A nanobody against a DUF4342 domain-containing protein

We start with a nanobody of 114 residues for which the model finds no convincing placement on its target, a DUF4342 domain-containing protein from Bacillota. Every structure and every change in binding described here is computed, and none is measured.

The target sequence: MDSHIKNLNLNLEMIKWVQQEKNSATDQWLQEGDFTRKKEQELAQFHSLKLKSTQLKGRIKWIVPLTIGGTIALTFVSPYLTPIGLAFGLGVTSYHLIKSKEYQKKYNATDFTRIHLEREVLDDKEKLKQMEQYRNQLDEERKRLNREQLEQLQKTEEEKTGIRHRLDSYVLIKPKDDVQYPLTVEEQKELDNYKAKVLQLKQQ

The starting nanobody: QVQLVETGGGLVQPGGSLRLSCTASGFTGDIPLLTWYRQAPGKQRELVAVIFAPSGSTNYTDSVRGRFTISRDNTKNMVYLQMNSLKPEDTAVYYCNVNVSGSWGQGTQVTVSS

Computed backbone of the complex, before any changes:
Amino acid sequence: MDSHIKNLNLNLEMIKWVQQEKNSATDQWLQEGDFTRKKEQELAQFHSLKLKSTQLKGRIKWIVPLTIGGTIALTFVSPYLTPIGLAFGLGVTSYHLIKSKEYQKKYNATDFTRIHLEREVLDDKEKLKQMEQYRNQLDEERKRLNREQLEQLQKTEEEKTGIRHRLDSYVLIKPKDDVQYPLTVEEQKELDNYKAKVLQLKQQ
Amino acid sequence: QVQLVETGGGLVQPGGSLRLSCTASGFTGDIPLLTWYRQAPGKQRELVAVIFAPSGSTNYTDSVRGRFTISRDNTKNMVYLQMNSLKPEDTAVYYCNVNVSGSWGQGTQVTVSS
């Protein structure tokens, strides 16, 4: 039985092209995601300097009461120990303040780079969202073309035999990259128009 | 691993006939789709004919429509391409393939010459 599936070669060339475009868009999307992830990791390293500075400052609130309590205890043992308790507490507090300021200085030295990277990551995330949307639209278009092939086969067979089989009983012809599907001049023109229409999705 | 063996090629005069056979093995279940391709010297491989399961529906490239007939024998897992009214432009290596295989067999040479 000859089903005369209309535009089979055109449908196969459209599927082939959409799959190729989807593969390209997927590769670009993954590559851009890797670049963005590296920028986020660098930002995280810069922000860890601020976190270290804040943690050191936070410890001071515990050091002060411990110094006071410890010095009072030492003064009950001997009043000559009072300066030693105070000197030790000042030394520990000074260490934490100096180290916290060192990390804050390192963090501040990254201001230009950090602000630039933060702006780039925000721009990259919007670009990634658009790239993902385009890839998903290409995948939906591929599915539509596949379903269109199967629906045409189902319709043609039903018209000739009077029997309607389930759509999932038909097997899709998958185009092969090393096979040429010859087109008429009108079909080639239709393919070129189709490609242009699909590529406009990339600019939304 | 799917294996594809094409047989039945040969030399024939214009207007003659040949019957090609394709045996597919090494997959589980029924053959889901069988396709004949051909590759003329210096050209890319092109689709010639397809037979769909379960209906037995067929489709042909325009250059062979009405001259070639694809058929299958489910009891033997074989697919045939009956080629009638052969022309010199039908000269090519003919390949069968199943939709689930990415590899090609050796093919069978068909030569149409005076």

Numbering runs sequentially along each chain, without an antibody scheme. Mutations are always in the binder, and each variant is compared with the parent, the best design up to that point.

1. We begin in CDR2 with p.Asn59Tyr, and the predicted effect is positive. With asparagine there is no reliable pose. Now the tyrosine lies against target Ile5, Leu8 and Asn9 and hydrogen-bonds to Asn9. A ring with a hydroxyl at its tip plausibly suits a patch that puts hydrophobic side chains beside an amide. This variant becomes the parent.

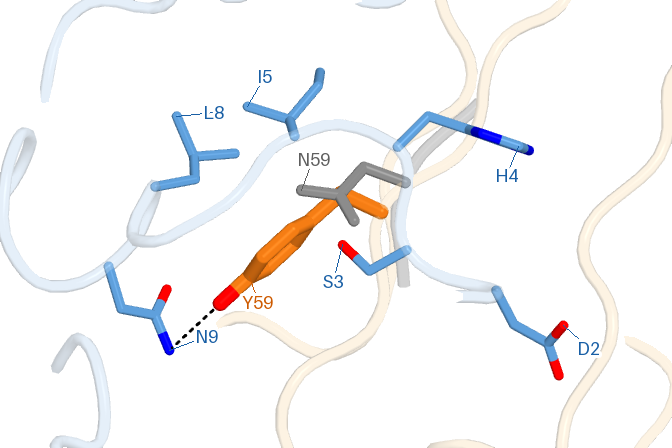
Here is p.Asn59Tyr near target Ile5, Leu8 and Asn9, with the old side chain gray, the new one orange and target residues blue. Only one of the repeated predictions is pictured each time, with dashes for its possible hydrogen bonds; some don't hold up in repeat predictions, and the text doesn't count them.

2. With p.Ala53Gly, p.Gly56Gln and p.Ser57Ile together, the nanobody is more likely to bind, by the model. Binder positions 53 and 56 make little contact before or after. Position 57 trades serine's hydrogen bond to target Glu157 for wider packing against His4, Leu153, Thr156 and Glu157. Binder Ser55 switches its hydrogen bond from target Glu157 to Lys160, and binder Thr58 pairs backbones with target Ser3. The added hydrophobic surface is an attractive explanation, though no mutation is isolated. All three are carried forward.

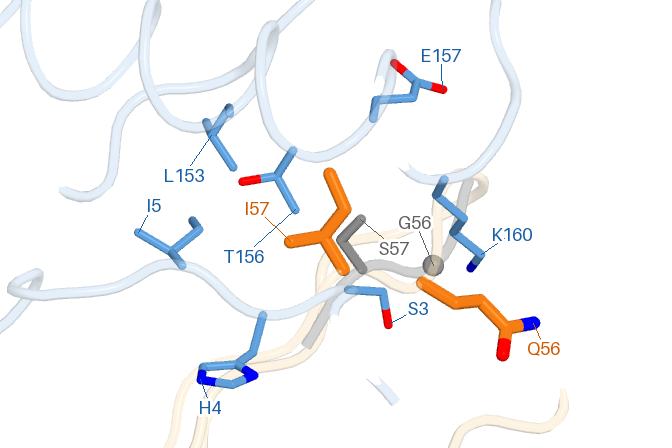
The mutations p.Ser57Ile and p.Gly56Gln appear with target His4, Leu153, Thr156, Glu157 and Lys160.

3. Combining p.Pro32Val, p.Phe52Ile and p.Ile57Thr has a strongly negative predicted effect. In CDR1, valine keeps proline's contact with target Val171. But binder position 52, which reached target Ile5, Leu153 and Ile173, retains only Leu153, and the smaller Thr57 gains target Ile5 while keeping only Thr156 of its old partners. Thinner packing may be the cause, but we cannot apportion the blame. The parent stays.

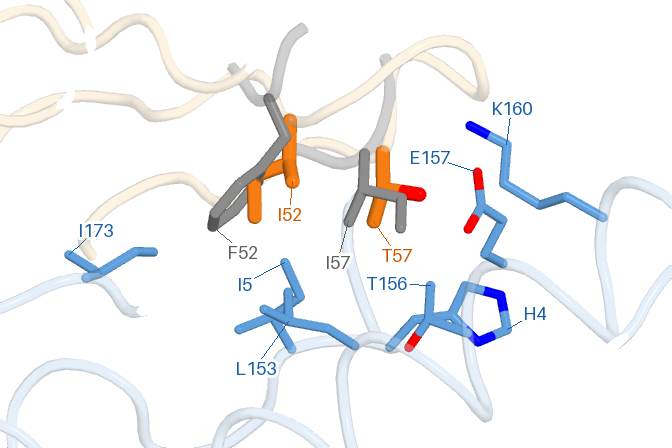
Target Ile5, Leu153, Thr156 and Ile173 are drawn with p.Ile57Thr and p.Phe52Ile.

4. For p.Leu33Trp, in CDR1, the predicted effect is positive. Leucine only grazes target Val171 and Ile173, whereas the broad indole rests on Ile173, probably covering hydrophobic surface that leucine leaves open. CDR2 adjusts too: binder Thr58 gives up its backbone pairing with target Ser3 and bonds to His4, while binder Ile57 leaves target Leu153. We keep Trp33 in the new parent.

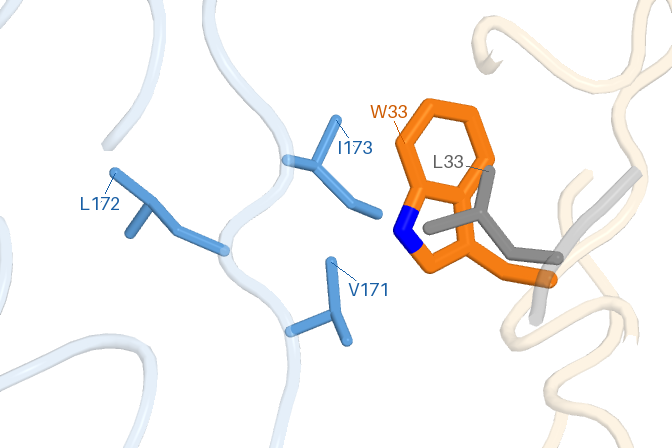
This view shows p.Leu33Trp beside target Val171, Leu172 and Ile173.

5. The p.Tyr59Ile variant is far less likely to bind, by the model. In the parent, tyrosine lies on target Ile5, Leu8 and Asn9, bonding to both the side chain and the backbone of Asn9. With isoleucine, no dependable pose emerges, so hydrophobic character alone seems insufficient here. Tyr59 stays.

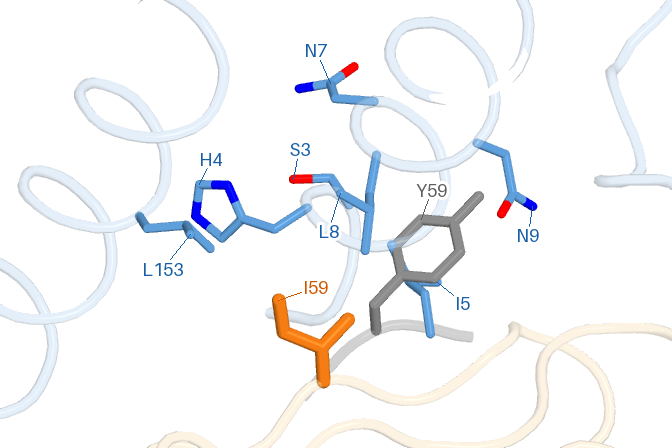
Target Ile5, Leu8 and Asn9 accompany p.Tyr59Ile.

6. With p.Trp33Tyr, the predicted effect is neutral. Tyrosine leans on target Ile173 as tryptophan does, which suggests that this site wants an aromatic face and needs nothing peculiar to the indole. The parent keeps Trp33.

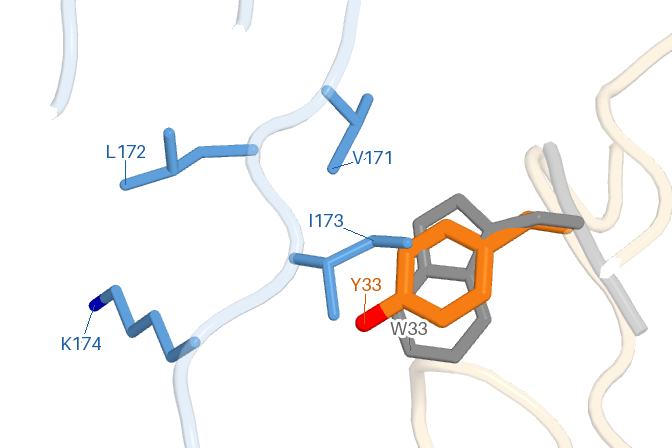
We see p.Trp33Tyr with target Val171 through Lys174.

7. The CDR2 mutation p.Ser55Gly leaves the nanobody about as likely to bind, by the model. Serine touches target Glu157 and bonds through its backbone to Lys160, while glycine holds no lasting contact. Binder Ile57 picks up target Lys160 and lets go of His4. The serine's contacts appear dispensable, but with nothing gained, the parent is unchanged.

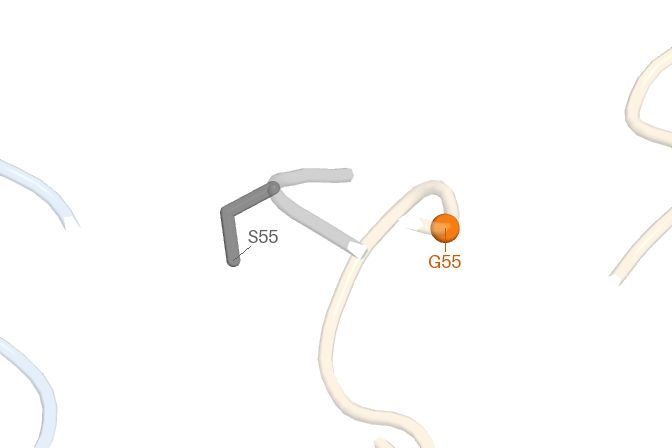
For p.Ser55Gly, the old binder is laid onto the new pose, with no target residue close enough to draw.

8. Next comes p.Ile57Arg, whose predicted effect is strongly negative. Isoleucine sits against target His4, Ile5, Thr156 and Glu157; with arginine, the model cannot place the nanobody with confidence. You might expect a salt bridge to Glu157, but a long, charged side chain probably fits poorly in this close-packed spot. We retain Ile57.

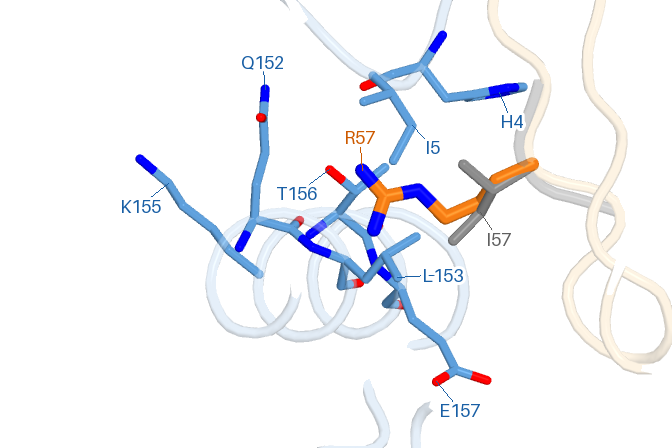
The p.Ile57Arg variant is laid onto the earlier design's pose, near target His4, Ile5, Thr156 and Glu157.

9. Together, p.Pro32Met, p.Phe52Ile and p.Gly102Thr have essentially no predicted effect. Binder Met32 keeps the contact with target Val171, and position 102, in CDR3, stays off the target. Binder Ile52 holds target Ile5 and Leu153 but misses Ile173, and binder Thr58 loses its bonds to target His4. So isoleucine can be tolerated at 52. That shifts suspicion in variant 3 toward Thr57 or Val32, although the backgrounds differ. None of these mutations is kept.

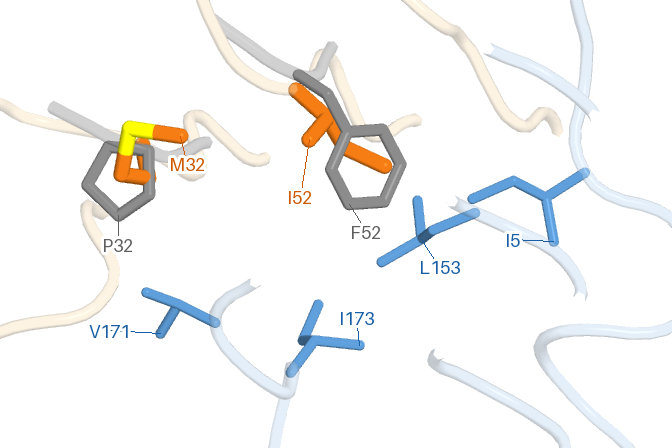
Target Ile5, Leu153, Val171 and Ile173 are shown with p.Phe52Ile and p.Pro32Met.

10. Under p.Tyr59Gln, the predicted effect is sharply negative. Tyrosine's grip on target Ile5, Leu8 and Asn9 gives way to an uncertain pose. Glutamine can hydrogen-bond, but it lacks a ring to spread over the hydrophobic residues, so polarity alone seems insufficient too. The parent stands.

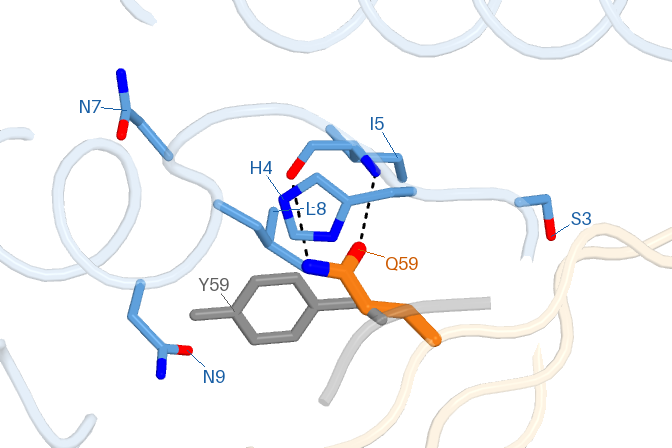
Here p.Tyr59Gln is drawn beside target Ile5, Leu8 and Asn9.

11. A variant carrying p.Ile57Gln, p.Tyr59Phe and p.Asn99Tyr is much less likely to bind, by the model. It has no reliable pose. The mutations make position 57 polar, remove the hydroxyl that can bond to target Asn9, and enlarge a CDR3 residue that only brushed target Lys174. Any of these could matter, so we cannot say whether phenylalanine alone would serve at 59. We discard the combination.

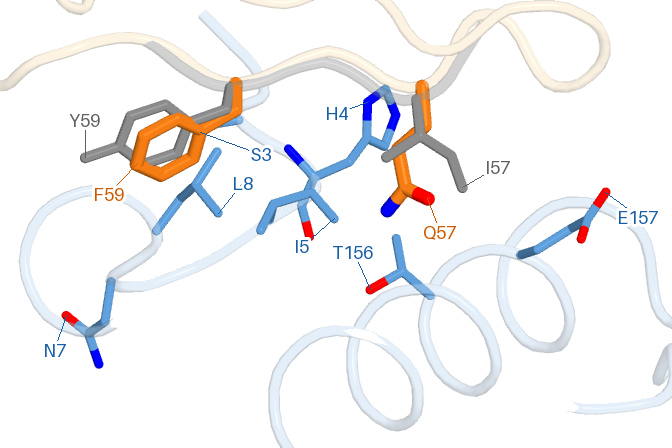
The variant is laid onto the earlier design's pose to show p.Tyr59Phe and p.Ile57Gln near target Ile5, Leu8, Thr156 and Glu157.

12. For p.Tyr59Thr, the model predicts a large negative effect. The parent's contacts with target Ile5, Leu8 and Asn9 are replaced by no trustworthy pose. Threonine has a hydroxyl, but presumably neither the reach nor the flat surface to use this site as tyrosine does. Tyr59 remains.

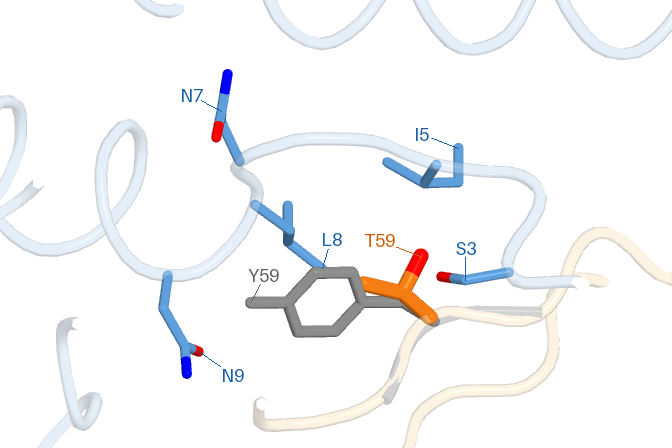
Laid onto the earlier design's pose, p.Tyr59Thr appears with target Ile5, Leu8 and Asn9.

13. The set p.Pro32Gln, p.Gln56Leu and p.Tyr59Asp makes binding far less likely, by the model. Binder Gln32 still meets target Val171, but binder Leu56 loses the backbone bond to target Lys160. Asp59 abandons target Leu8 and Asn9 for His4 and the backbone of Ile5. The pose shifts, and binder framework residues Gln44 and Glu46 lose contacts with target Asp178 and Gln180. Given the single mutations at 59, losing tyrosine is the likeliest cause. The parent stays.

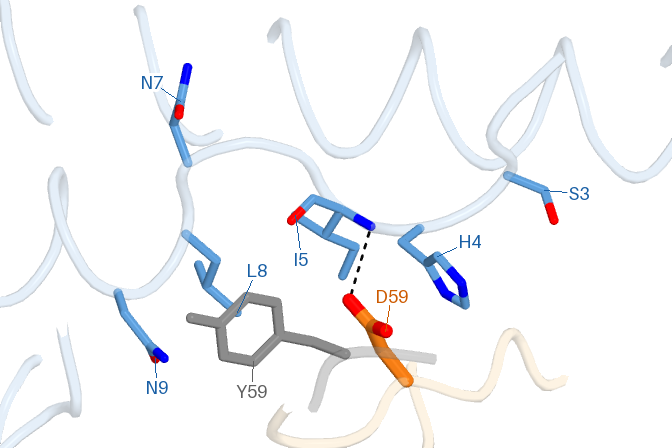
This close-up shows p.Tyr59Asp with target His4, Ile5, Leu8 and Asn9.

14. With p.Val50Ile, p.Phe52Gly and p.Ser55Gln, all in CDR2, the predicted effect is strongly negative. The model no longer settles on a pose. In the parent, binder Val50 only skims target Leu8 and Ile173, and Ser55 lies by target Glu157, while Phe52 spans target Ile5, Leu153 and Ile173. Glycine at 52 would leave a hydrophobic gap, a plausible cause that this combination cannot establish. Nothing is carried forward.

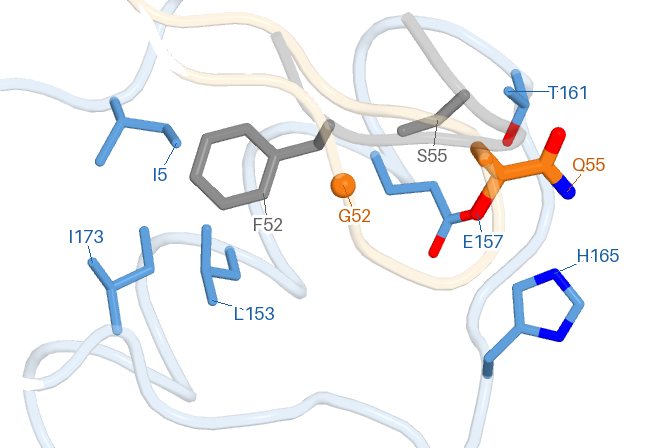
Target Ile5, Leu153, Glu157 and Ile173 are drawn with p.Ser55Gln and p.Phe52Gly.

15. The p.Thr58Tyr variant is less likely to bind, by the model. Threonine hydrogen-bonds to target His4 and to the backbone of Asp2, and pairs its own backbone with His4 and Ile5. Tyrosine keeps backbone bonds, now pairing with Ser3 and Ile5, and rests on Ser3, but its side chain makes no hydrogen bond. A small hydroxyl-bearing residue seems to fit this stretch better, and we keep Thr58.

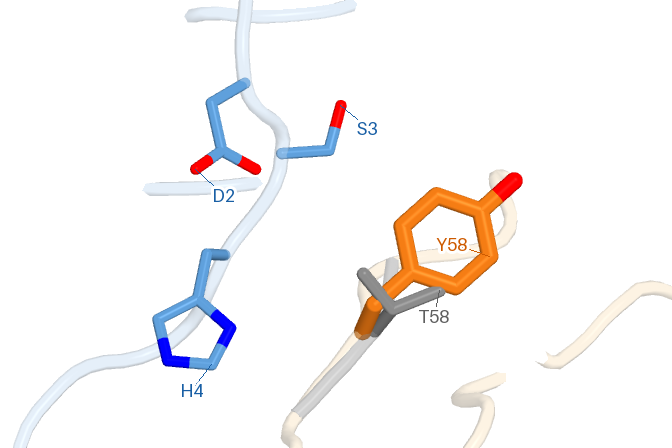
We see p.Thr58Tyr alongside target Asp2, Ser3 and His4.

16. Combining p.Trp33Leu, p.Tyr59Thr and p.Asn99Gln gives a heavily negative predicted effect. Binder Leu33 still touches target Ile173, and Gln99 gains contacts with target Ile173, Lys174 and the backbone of Leu172. Yet binder Thr59 keeps only target Ile5, and framework contacts with target Asp178 and Gln180 are lost. The new CDR3 contacts apparently cannot offset two substitutions already disfavored in single comparisons. The parent is retained.

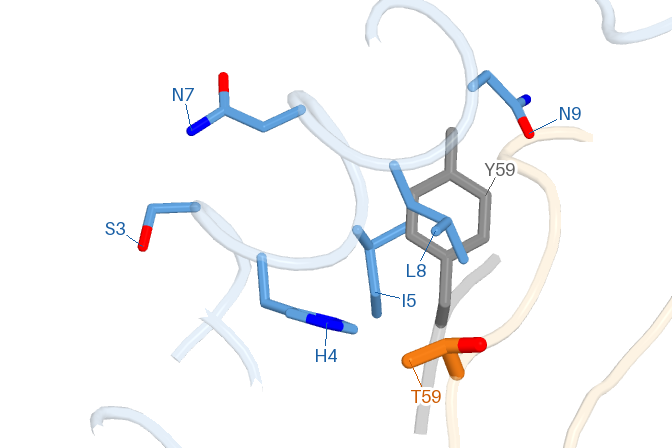
Here is p.Tyr59Thr with target Ile5, Leu8 and Asn9.

17. For p.Thr58Leu, the predicted effect is strongly negative. Threonine's hydrogen bonds along target Asp2 to Ile5 dwindle to glancing contact, and binder Ile57, Tyr60 and Thr61 lose target His4, Ser3 and Pro182, respectively. Tyrosine at 58 preserves backbone pairing and costs less, so losing that pairing may explain the larger drop. Thr58 stays.

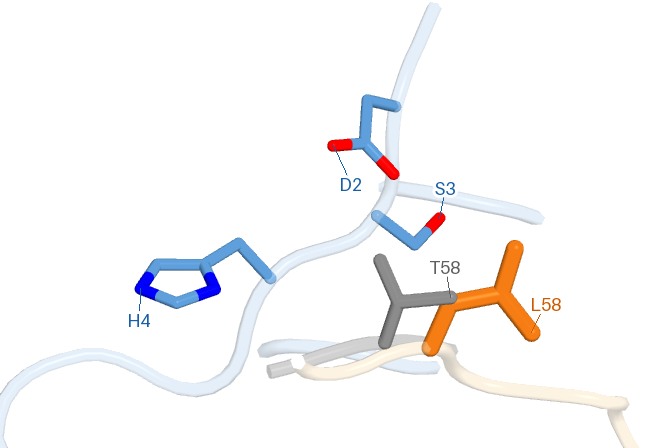
Target Asp2, Ser3 and His4 are shown with p.Thr58Leu.

The best design overall is variant 4, which carries p.Leu33Trp, p.Ala53Gly, p.Gly56Gln, p.Ser57Ile and p.Asn59Tyr. By the model, it is far more likely to bind than the starting nanobody, though confidence in its interface is only moderate.

Its sequence: QVQLVETGGGLVQPGGSLRLSCTASGFTGDIPWLTWYRQAPGKQRELVAVIFGPSQITYYTDSVRGRFTISRDNTKNMVYLQMNSLKPEDTAVYYCNVNVSGSWGQGTQVTVSS

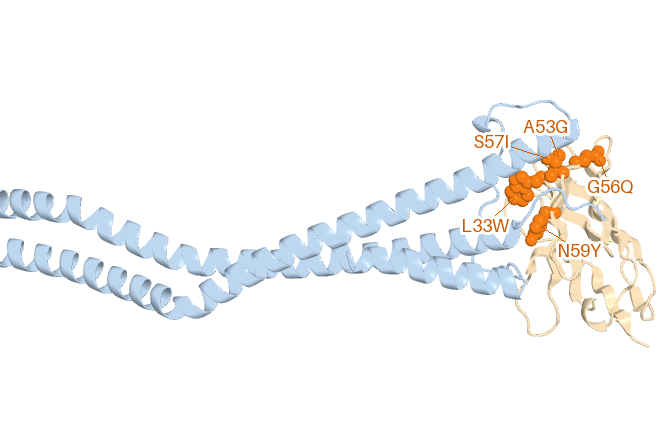
The whole final complex shows the target in pale blue and the binder in pale orange, with side chains that differ from the start as orange spheres.

So what does this target want? The predictions favor an interface centered on CDR2. They most clearly favor tyrosine at binder position 59, with a ring over target Ile5 and Leu8 and a hydroxyl for Asn9. At 58 they favor threonine, bonded along the target's N-terminal stretch, and at 57 isoleucine, against target His4, Ile5, Thr156 and Glu157. Position 52 appears to need hydrophobic bulk, phenylalanine or possibly isoleucine, and 33 an aromatic ring on target Ile173.

The binder's framework also takes part: Gln44 through Leu47 lie along target Asp178 to Tyr181, with backbone bonds to Gln180, though no variant mutates them. Binder position 55 tolerates glycine, and CDR3 makes little contact. The predictions argue against smaller residues at 59, whether polar or aliphatic, against arginine at 57, and against bulkier side chains at 58, especially any that disturb its backbone pairing.